# Side-chain changes in a nanobody designed against a Streptomyces cupin

The target was a cupin from Streptomyces.

Target sequence: MYDLNAIAEEHLVAAHADEHGRSANLILRDPPLRQSVIALTAGTSLDEHNTPPAASLQVLRGVVKVTAQSGDTELTMGSLYLLPPERHGLTAVTDAAVLLTAVND

Starting nanobody, numbered sequentially along the chain: EVQLVESGGGLVQPGGSLTLSCAASGSGFSTLIPAWYRQAPGKKRELVAGILSGGRLVYMDSVKGRFTISRDNAKNSVYLQMNSLRAEDTAVYYCAALRLGDNPKSYWGQGTLVTVSS

Predicted starting complex, target first:
């Protein structure tokens, strides 16, 4: 059993030490399922070059923006969002943490 | 608004112990998350230990069981007890105090050098 709120806070504290403002860890793996916690300090961005067949993003803390050519979407705590099948970016509007769920082949 | 001053660093032999202290001045320290970070030569700064919301303690894997973080609210201070020191613990150690969330803020001390050498 995982306490996602505690994990998110831990990774946010770690992200403040990181040169690029991020901290992430794969917390649950049962192939083909993977779930990772990703923490970003305010203003930090990630770009995703590889899009798995299915992925969702749940906001655990703060506010993030999912950026894509089809448009940007702002997500707040508690939001669950199906990631687009295209290349996308993730930007923290505030200190933020998300649960990324991915299904790989 | 908050100033942090570390002390207690120095030279110690492997297997030895040191206690780092961090004294806070200014207002609002009690509402912040205290943490210790370190940066070894040529390495990235990394979180060593922190006292999270609700008093939950966090430690990096390599120091679990050897290091203990604590705070003394009456003295506005945070401590890092370092036992069973190893050469790889050699670094500049920084005290930090963090406000997470919508309006994040971090306060940092100037660092104290810990050298673990035979």
């Amino acid at each position: 059993m995982y306490d996602l709120n505690a994990i998110a806070e831990e990774h946010l504290v770690a992200a403040h030490a990181d040169e690029h403002g991020r901290s992430a860890n794969l917390i649950l793996r049962d192939p083909p399922l993977r779930q990772s916690v990703i923490a970003l300090t305010a203003g930090t961005s990630l770009d995703e070059h590889n899009t798995p067949p299915a992925a969702s993003l749940q906001v655990l803390r703060g506010v993030v923006k999912v950026t894509a050519q089809s448009g940007d979407t702002e997500l707040t705590m508690g939001s669950l969002y199906l990631l687009p099948p295209e290349r996308h970016g993730l930007t923290a509007v505030t200190d933020a943490a998300v649960l990324l769920t991915a299904v790989n082949d | 608004e908050v100033q942090l001053v570390e002390s207690g660093g120095g030279l110690v032999q492997p297997g030895g112990s040191l206690t780092l202290s961090c004294a806070a001045s200014g207002s609002g320290f009690s509402t912040l998350i205290p943490a210790w970070y370190r940066q070894a030569p040529g390495k990235k700064r990394e979180l060593v230990a922190g006292i999270l919301s609700g008093g939950r303690l966090v430690y990096m894997d390599s120091v679990k069981g050897r290091f203990t973080i604590s705070r003394d609210n009456a003295k506005n201070s945070v401590y890092l007890q370092m036992n069973s020191l190893r050469a790889e613990d050699t670094a500049v150690y920084y005290c930090a105090a963090l406000r997470l969330g919508d309006n994040p803020k971090s306060y940092w001390g100037q660092g104290t050098l810990v050298t673990v050498s035979s």

All structures and all differences in binding described here came from computation, and none was measured.

## 1. Leu100Phe and Gly101Thr

In the binder's CDR3, Leu100 only grazed target Glu9, Leu12, Val13, His16, Arg61 and Asp95, while Gly101 shared a backbone hydrogen bond with target Asp95. With both changes, predicted affinity increased, and this variant became the reference.

Phe100 lay against Leu12, Val13 and His16 of the target helix, whereas Thr101 lost the hydrogen bond and merely brushed target Gly62. Binder Ile33, Tyr37 and Pro104 gained packing contacts, and Arg56 and Leu98 lost some. The larger ring probably covered the helix better than leucine, although neither change was tested alone.

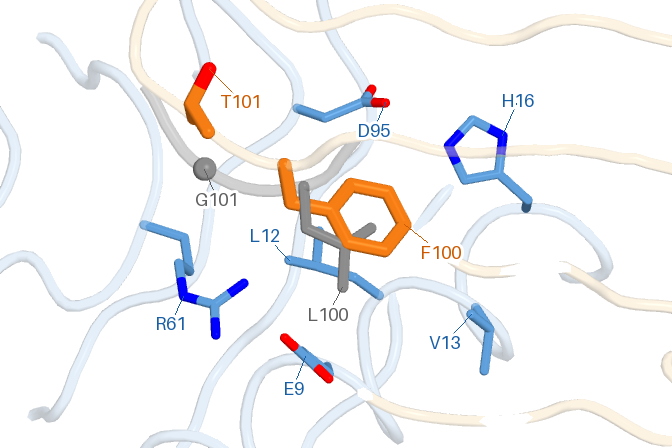
Leu100Phe and Gly101Thr (old side chains gray, new orange), with the old binder laid onto the new pose beside target Leu12, Val13, His16 and Asp95 (blue). Only one of the repeated predictions is pictured each time, with dashes for its possible hydrogen bonds; the text follows the consensus of the predictions, so the two can differ.

## 2. Ser53His and Ser106Thr

Ser53 in CDR2 hydrogen-bonded to target Glu9 through both backbone and side chain, while Ser106 in CDR3 had no stable contact. Predicted binding was weaker, and the reference was kept. The variant could not be placed reliably, so its contacts were unknown, but a bulky imidazole may have been unable to reproduce the small hydroxyl's bond.

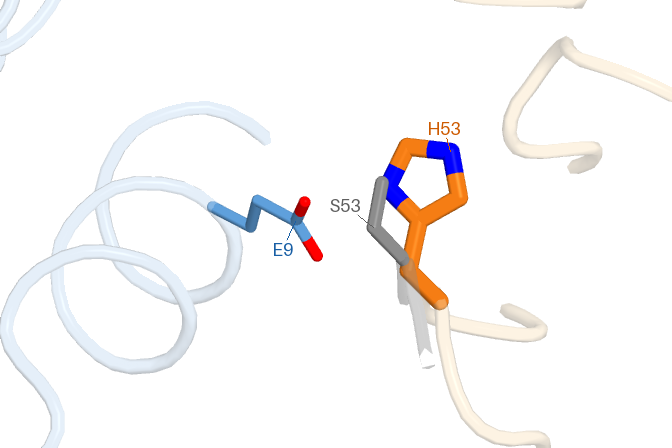
Ser53His beside target Glu9.

## 3. Phe100Leu and Asp102Asn

Binder Phe100 rested on target Leu12, Val13 and His16, and nearby Asp102 lightly touched target Gly62, Val63, Met77 and Thr94. The pair was expected to reduce affinity and was dropped. No dependable pose emerged. Returning to leucine plausibly gave up the ring's packing, though the loss of aspartate's charge could also have contributed.

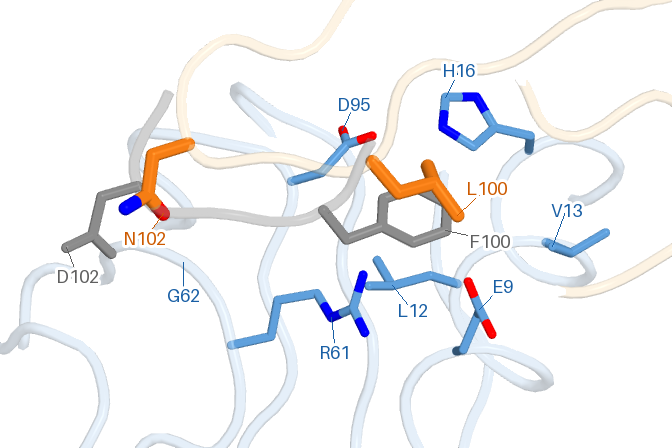
Phe100Leu and Asp102Asn with target Leu12, Val13, His16 and Gly62.

## 4. Phe100Arg and Asp102Ser

This variant replaced the binder's helix-facing Phe100 with arginine and its loosely engaged Asp102 with serine. Predicted affinity was lower than that of the reference, which stood. The binding geometry was uncertain, but a flexible, charged side chain would be a poor substitute for a ring against nonpolar target Leu12 and Val13.

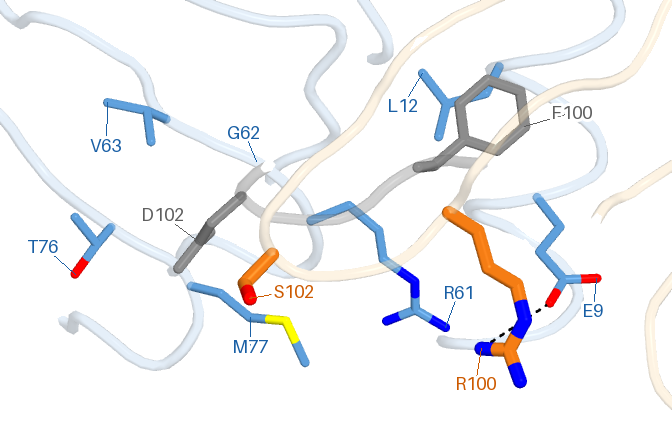
Phe100Arg and Asp102Ser with target Glu9, Leu12, Arg61 and Met77.

## 5. Ser53Lys, Phe100Val and Thr101Ser

In the reference, binder Ser53 bonded to target Glu9, Phe100 covered the target helix, and Thr101 skimmed target Gly62. Predicted affinity decreased sharply, and the changes were discarded. With no trustworthy pose, the reason could only be inferred: the variant may have lost both a hydroxyl bond in CDR2 and hydrophobic reach in CDR3.

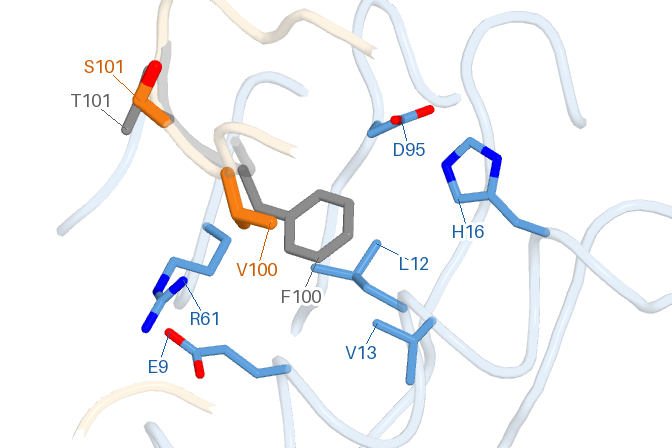
Phe100Val and Thr101Ser laid onto the reference pose, with target Leu12, Val13 and His16.

## 6. Ile33His and Ser53Lys

Both binder residues met target Glu9, Ile33 of CDR1 by packing and Ser53 by hydrogen bonding. The variant had weaker predicted binding and was set aside. Its placement was unresolved. Lysine can pair with glutamate, but it was perhaps too long for a position whose backbone already bonded to that carboxylate; the histidine's share was unknown.

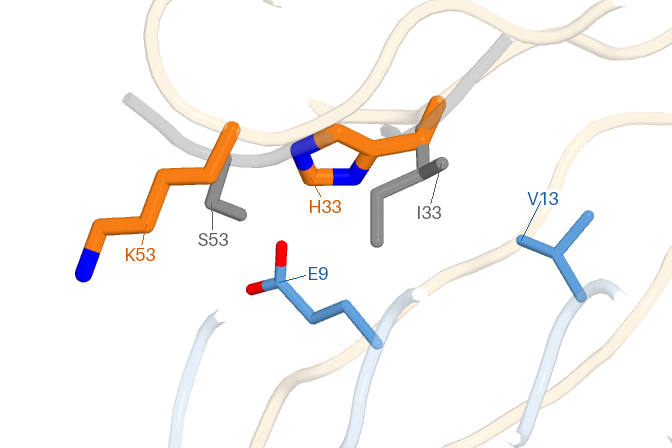
Ile33His and Ser53Lys with target Glu9 and Val13.

## 7. Phe100Pro and Asp102Leu

Binder Phe100 contacted target Leu12, Val13 and His16, while Asp102 sat loosely by target Met77 and its neighbors. Predicted affinity was much lower, so the reference remained. No reliable complex was obtained. Proline removes the aromatic surface and restricts the backbone, which may have distorted CDR3, although leucine's effect could not be separated.

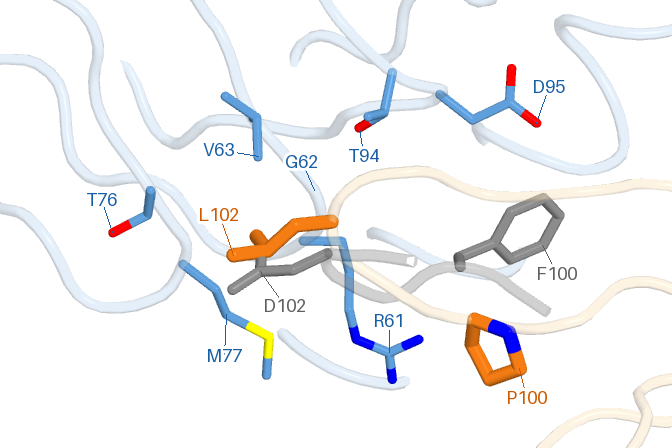
Phe100Pro and Asp102Leu laid onto the reference pose, with target Arg61, Gly62, Met77 and Thr94.

## 8. Ser30Gly, Phe100Leu and Asp102Asn

Ser30 in CDR1, which had no persistent target contact, was changed along with the binder's helix-packing Phe100 and lightly touching Asp102. Predicted affinity decreased, and nothing was carried forward. New contacts could not be assigned. The result resembled variant 3, suggesting that glycine did little to offset the two CDR3 changes.

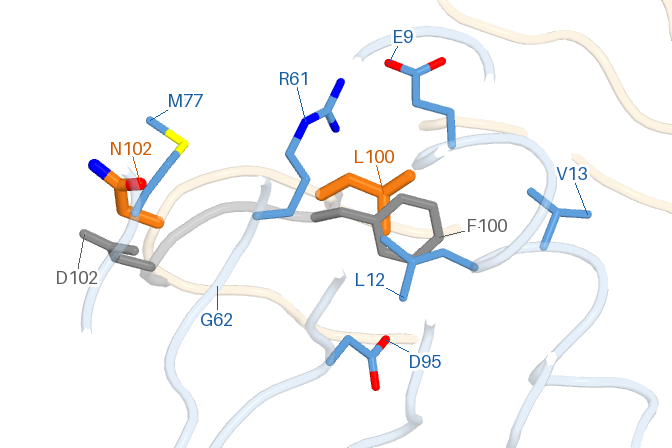
Phe100Leu and Asp102Asn with target Leu12, Val13, Gly62 and Met77.

## 9. Ser53Asn and Asp102Ser

Binder Ser53 held target Glu9 by hydrogen bonds, whereas Asp102 made only glancing contacts around target Gly62. These changes were expected to reduce affinity and were not adopted. The pose was uncertain. Asparagine also donates hydrogen bonds, so the result hinted that serine's size mattered as well as its polarity, unless the second change was responsible.

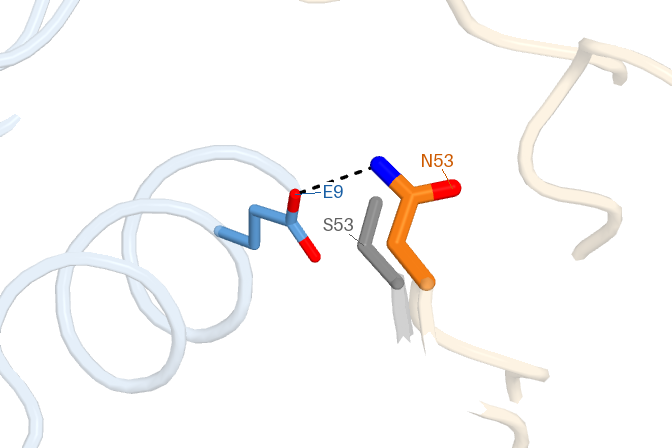
Ser53Asn beside target Glu9.

## 10. Leu52Arg, Arg56His and Asp102His

In CDR2, Leu52 lay against target Glu9, Glu10 and Val13, and Arg56 formed a salt bridge with target Glu10; binder Asp102 was scarcely engaged. Predicted binding was far weaker, and the reference was retained. No credible pose was found. Histidine, shorter and mostly neutral, probably could not sustain the salt bridge, and the new arginine may have disrupted the packing that leucine supplied.

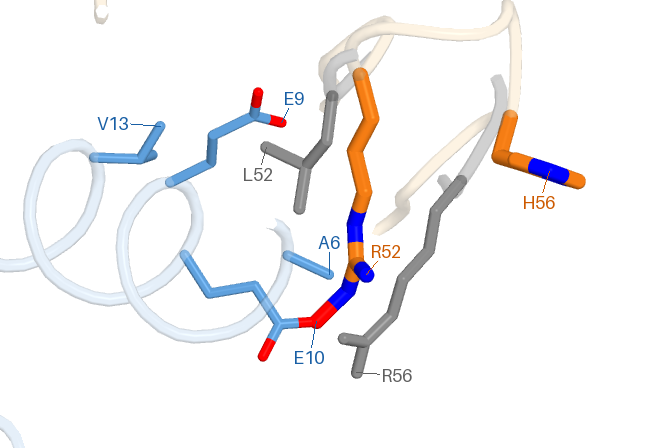
Leu52Arg and Arg56His with target Ala6, Glu9, Glu10 and Val13.

## 11. Phe100Leu, Asp102Asn and Pro104Ser

Within CDR3, Phe100 sat on the target helix, Asp102 brushed the surface around target Gly62, and Pro104 leaned on target Thr94. A large decrease in predicted affinity followed, and the variant was rejected. Its contacts were undetermined. The loss exceeded that of variant 3, which differed only in keeping Pro104, suggesting that proline's packing or stiffness helped in this background.

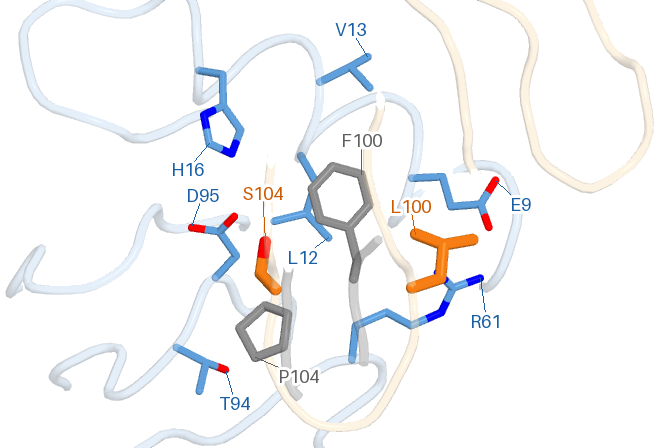
Phe100Leu and Pro104Ser laid onto the reference pose, with target Leu12, His16, Thr94 and Asp95.

## 12. Phe100Leu and Pro104Ser

Here the binder kept Asp102 while exchanging the residues that touched the target helix and target Thr94. Predicted affinity was lower, leaving the reference in place. No pose could be trusted. The loss was smaller than in variant 11, so Asp102Asn appeared to carry a cost there, which the aspartate's faint contacts did not explain.

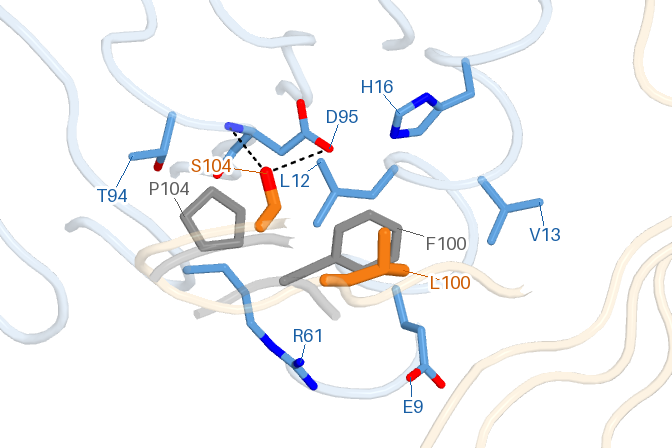
Phe100Leu and Pro104Ser with target Leu12, Val13, His16 and Thr94.

## 13. Val58Ser, Asp102Gln and Ser106Thr

Val58 in CDR2 packed against target Glu10. In CDR3, Asp102 grazed target Gly62, Val63, Met77 and Thr94, and Ser106 had no lasting contact. Predicted binding was much stronger, and this variant became the reference, adding all three changes to those of variant 1.

Gln102 formed a backbone-to-backbone hydrogen bond with target Gly62 and lay against target Met77. Thr106 hydrogen-bonded to target His16 and Asp95 and also packed against that histidine, while Ser58 had no regular partner. Binder Phe100 exchanged target Val13 and His16 for Ala8 and Arg61, Leu98 reached target Leu12, and Leu52 lost its contact with target Glu9.

Glutamine, longer than aspartate and uncharged, probably suited the methionine surface better, and threonine's methyl group may have added packing while orienting the hydroxyl. No single change could be credited, however, and Ser106Thr had also been present in variant 2, where predicted binding was weaker.

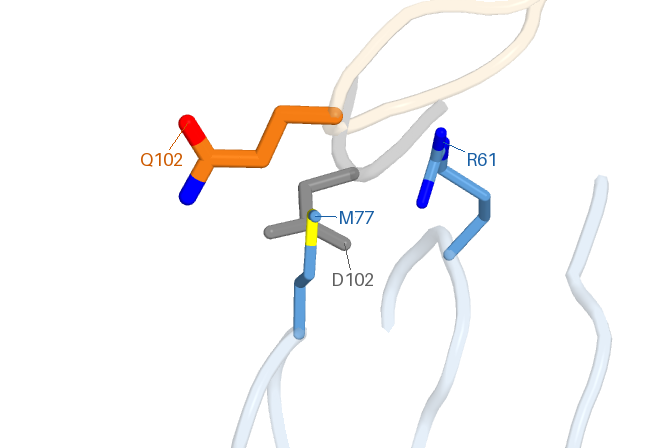
Asp102Gln, with the old binder laid onto the new pose, beside target Arg61 and Met77.

## 14. Ile33Asn and Ser53Asn

Binder Ile33 still packed against target Glu9, and Ser53 still hydrogen-bonded to it. The two asparagines were expected to reduce affinity greatly, and neither was kept. The variant had no well-defined pose. Altering a nonpolar contact and a closely fitted hydroxyl together may have undone the binder's hold on that glutamate.

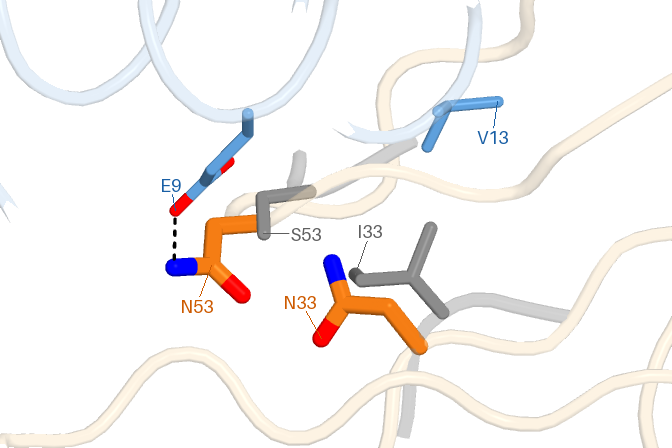
Ile33Asn and Ser53Asn with target Glu9 and Val13.

## 15. Arg56Tyr, Gln102Ala and Pro104Lys

Binder Arg56 paired with target Glu10, Gln102 engaged target Gly62 and Met77, and Pro104 now rested on target Leu12, Arg61 and Asp95. Predicted affinity decreased steeply, and the reference held. Although the variant could not be positioned with confidence, each change had a plausible cost: tyrosine cannot form a salt bridge, alanine offers little packing, and lysine would bring positive charge near target Arg61.

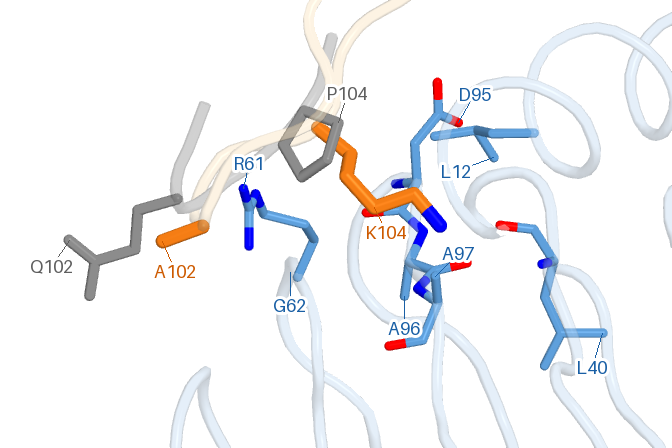
Gln102Ala and Pro104Lys laid onto the reference pose, with target Leu12, Arg61, Gly62 and Asp95.

## 16. Arg56Tyr, Phe100Asp and Pro104Asn

Binder Arg56 supplied the salt bridge to target Glu10. Phe100 touched target Ala8, Glu9, Leu12 and Arg61, sharing the latter two with binder Pro104. Far lower predicted affinity ruled the variant out. Its geometry was unresolved, but beyond the lost salt bridge and proline, aspartate probably fitted poorly beside nonpolar Leu12 and acidic Glu9 of the target.

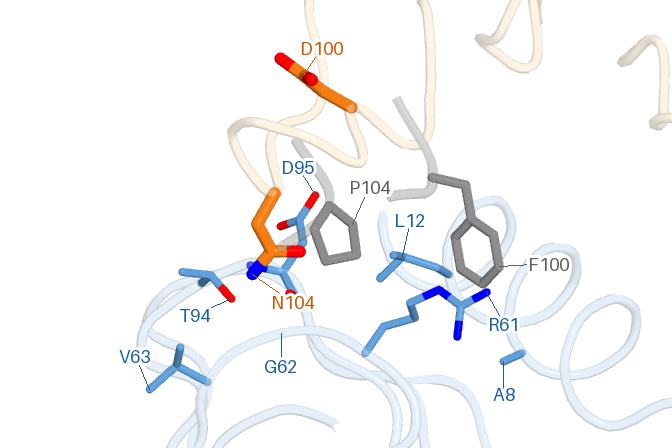
Phe100Asp and Pro104Asn laid onto the reference pose, with target Ala8, Leu12, Arg61 and Asp95.

## 17. Leu52Asn, Phe100Tyr and Asn103Asp

Binder Leu52 contacted target Glu10, Phe100 lay between the target's helix and its Arg61, and Asn103 just reached target Gly62 and Val63. Predicted binding was much weaker, and the changes were dropped. No dependable pose showed why. Tyrosine preserved the ring, so the cost may have come from burying its hydroxyl, losing leucine's packing or adding a negative charge.

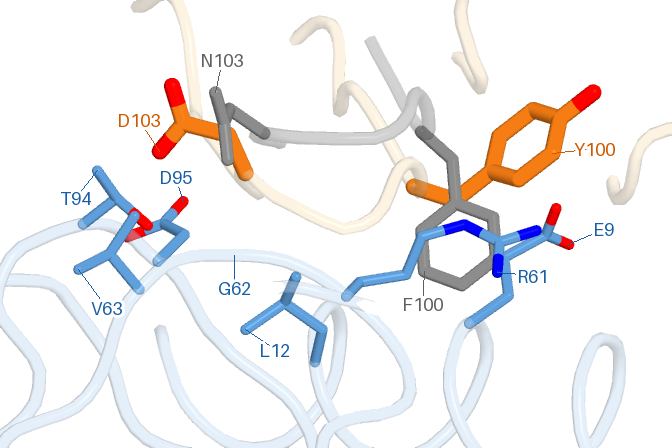
Phe100Tyr and Asn103Asp laid onto the reference pose, with target Leu12, Arg61, Gly62 and Val63.

## The best design and what the predictions favor

Variant 13 was the best design overall. It carried Val58Ser, Leu100Phe, Gly101Thr, Asp102Gln and Ser106Thr, and had a confidently modelled interface and far higher predicted affinity than the starting nanobody.

Final sequence: EVQLVESGGGLVQPGGSLTLSCAASGSGFSTLIPAWYRQAPGKKRELVAGILSGGRLSYMDSVKGRFTISRDNAKNSVYLQMNSLRAEDTAVYYCAALRFTQNPKTYWGQGTLVTVSS

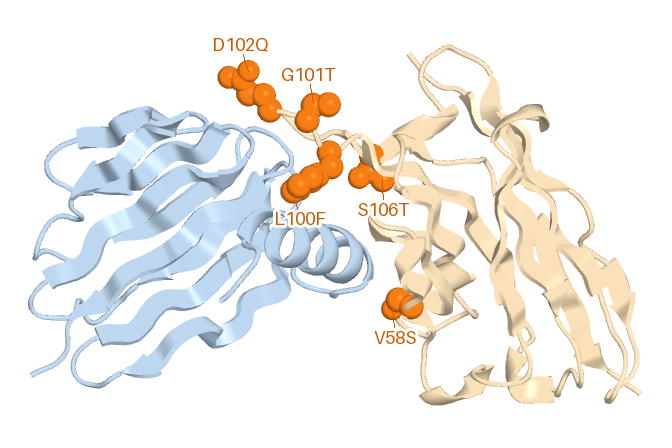
The whole final complex, with the target pale blue, the binder pale orange and side chains that differ from the start as orange spheres.

On the acidic side of the target helix, the predictions favored a small hydroxyl at binder position 53 and a nonpolar residue at 33, both meeting target Glu9, with leucine at 52 and positively charged arginine at 56 meeting target Glu10. Farther along the helix, binder framework residues Tyr37, Arg45, Leu47 and Trp108 together contacted target Val13, His16 and Ala17, though they were never varied.

In CDR3, the predictions favored hydrophobic packing around target Leu12 from Leu98, aromatic Phe100 and rigid Pro104. Neutral polar binder residues completed the interface: the backbones of Thr101 and Gln102 bonded to target Arg61 and Gly62, respectively, Gln102 reached target Met77, and Thr106 linked target His16 and Asp95.

The predictions argued against larger side chains at binder position 53, replacement of Phe100 or Pro104, polar residues at 33 or 52, and loss of the charge at 56. Because every variant combined changes, these preferences were inferred from combinations, with the most repeated support for keeping the binder's Ser53 and Phe100.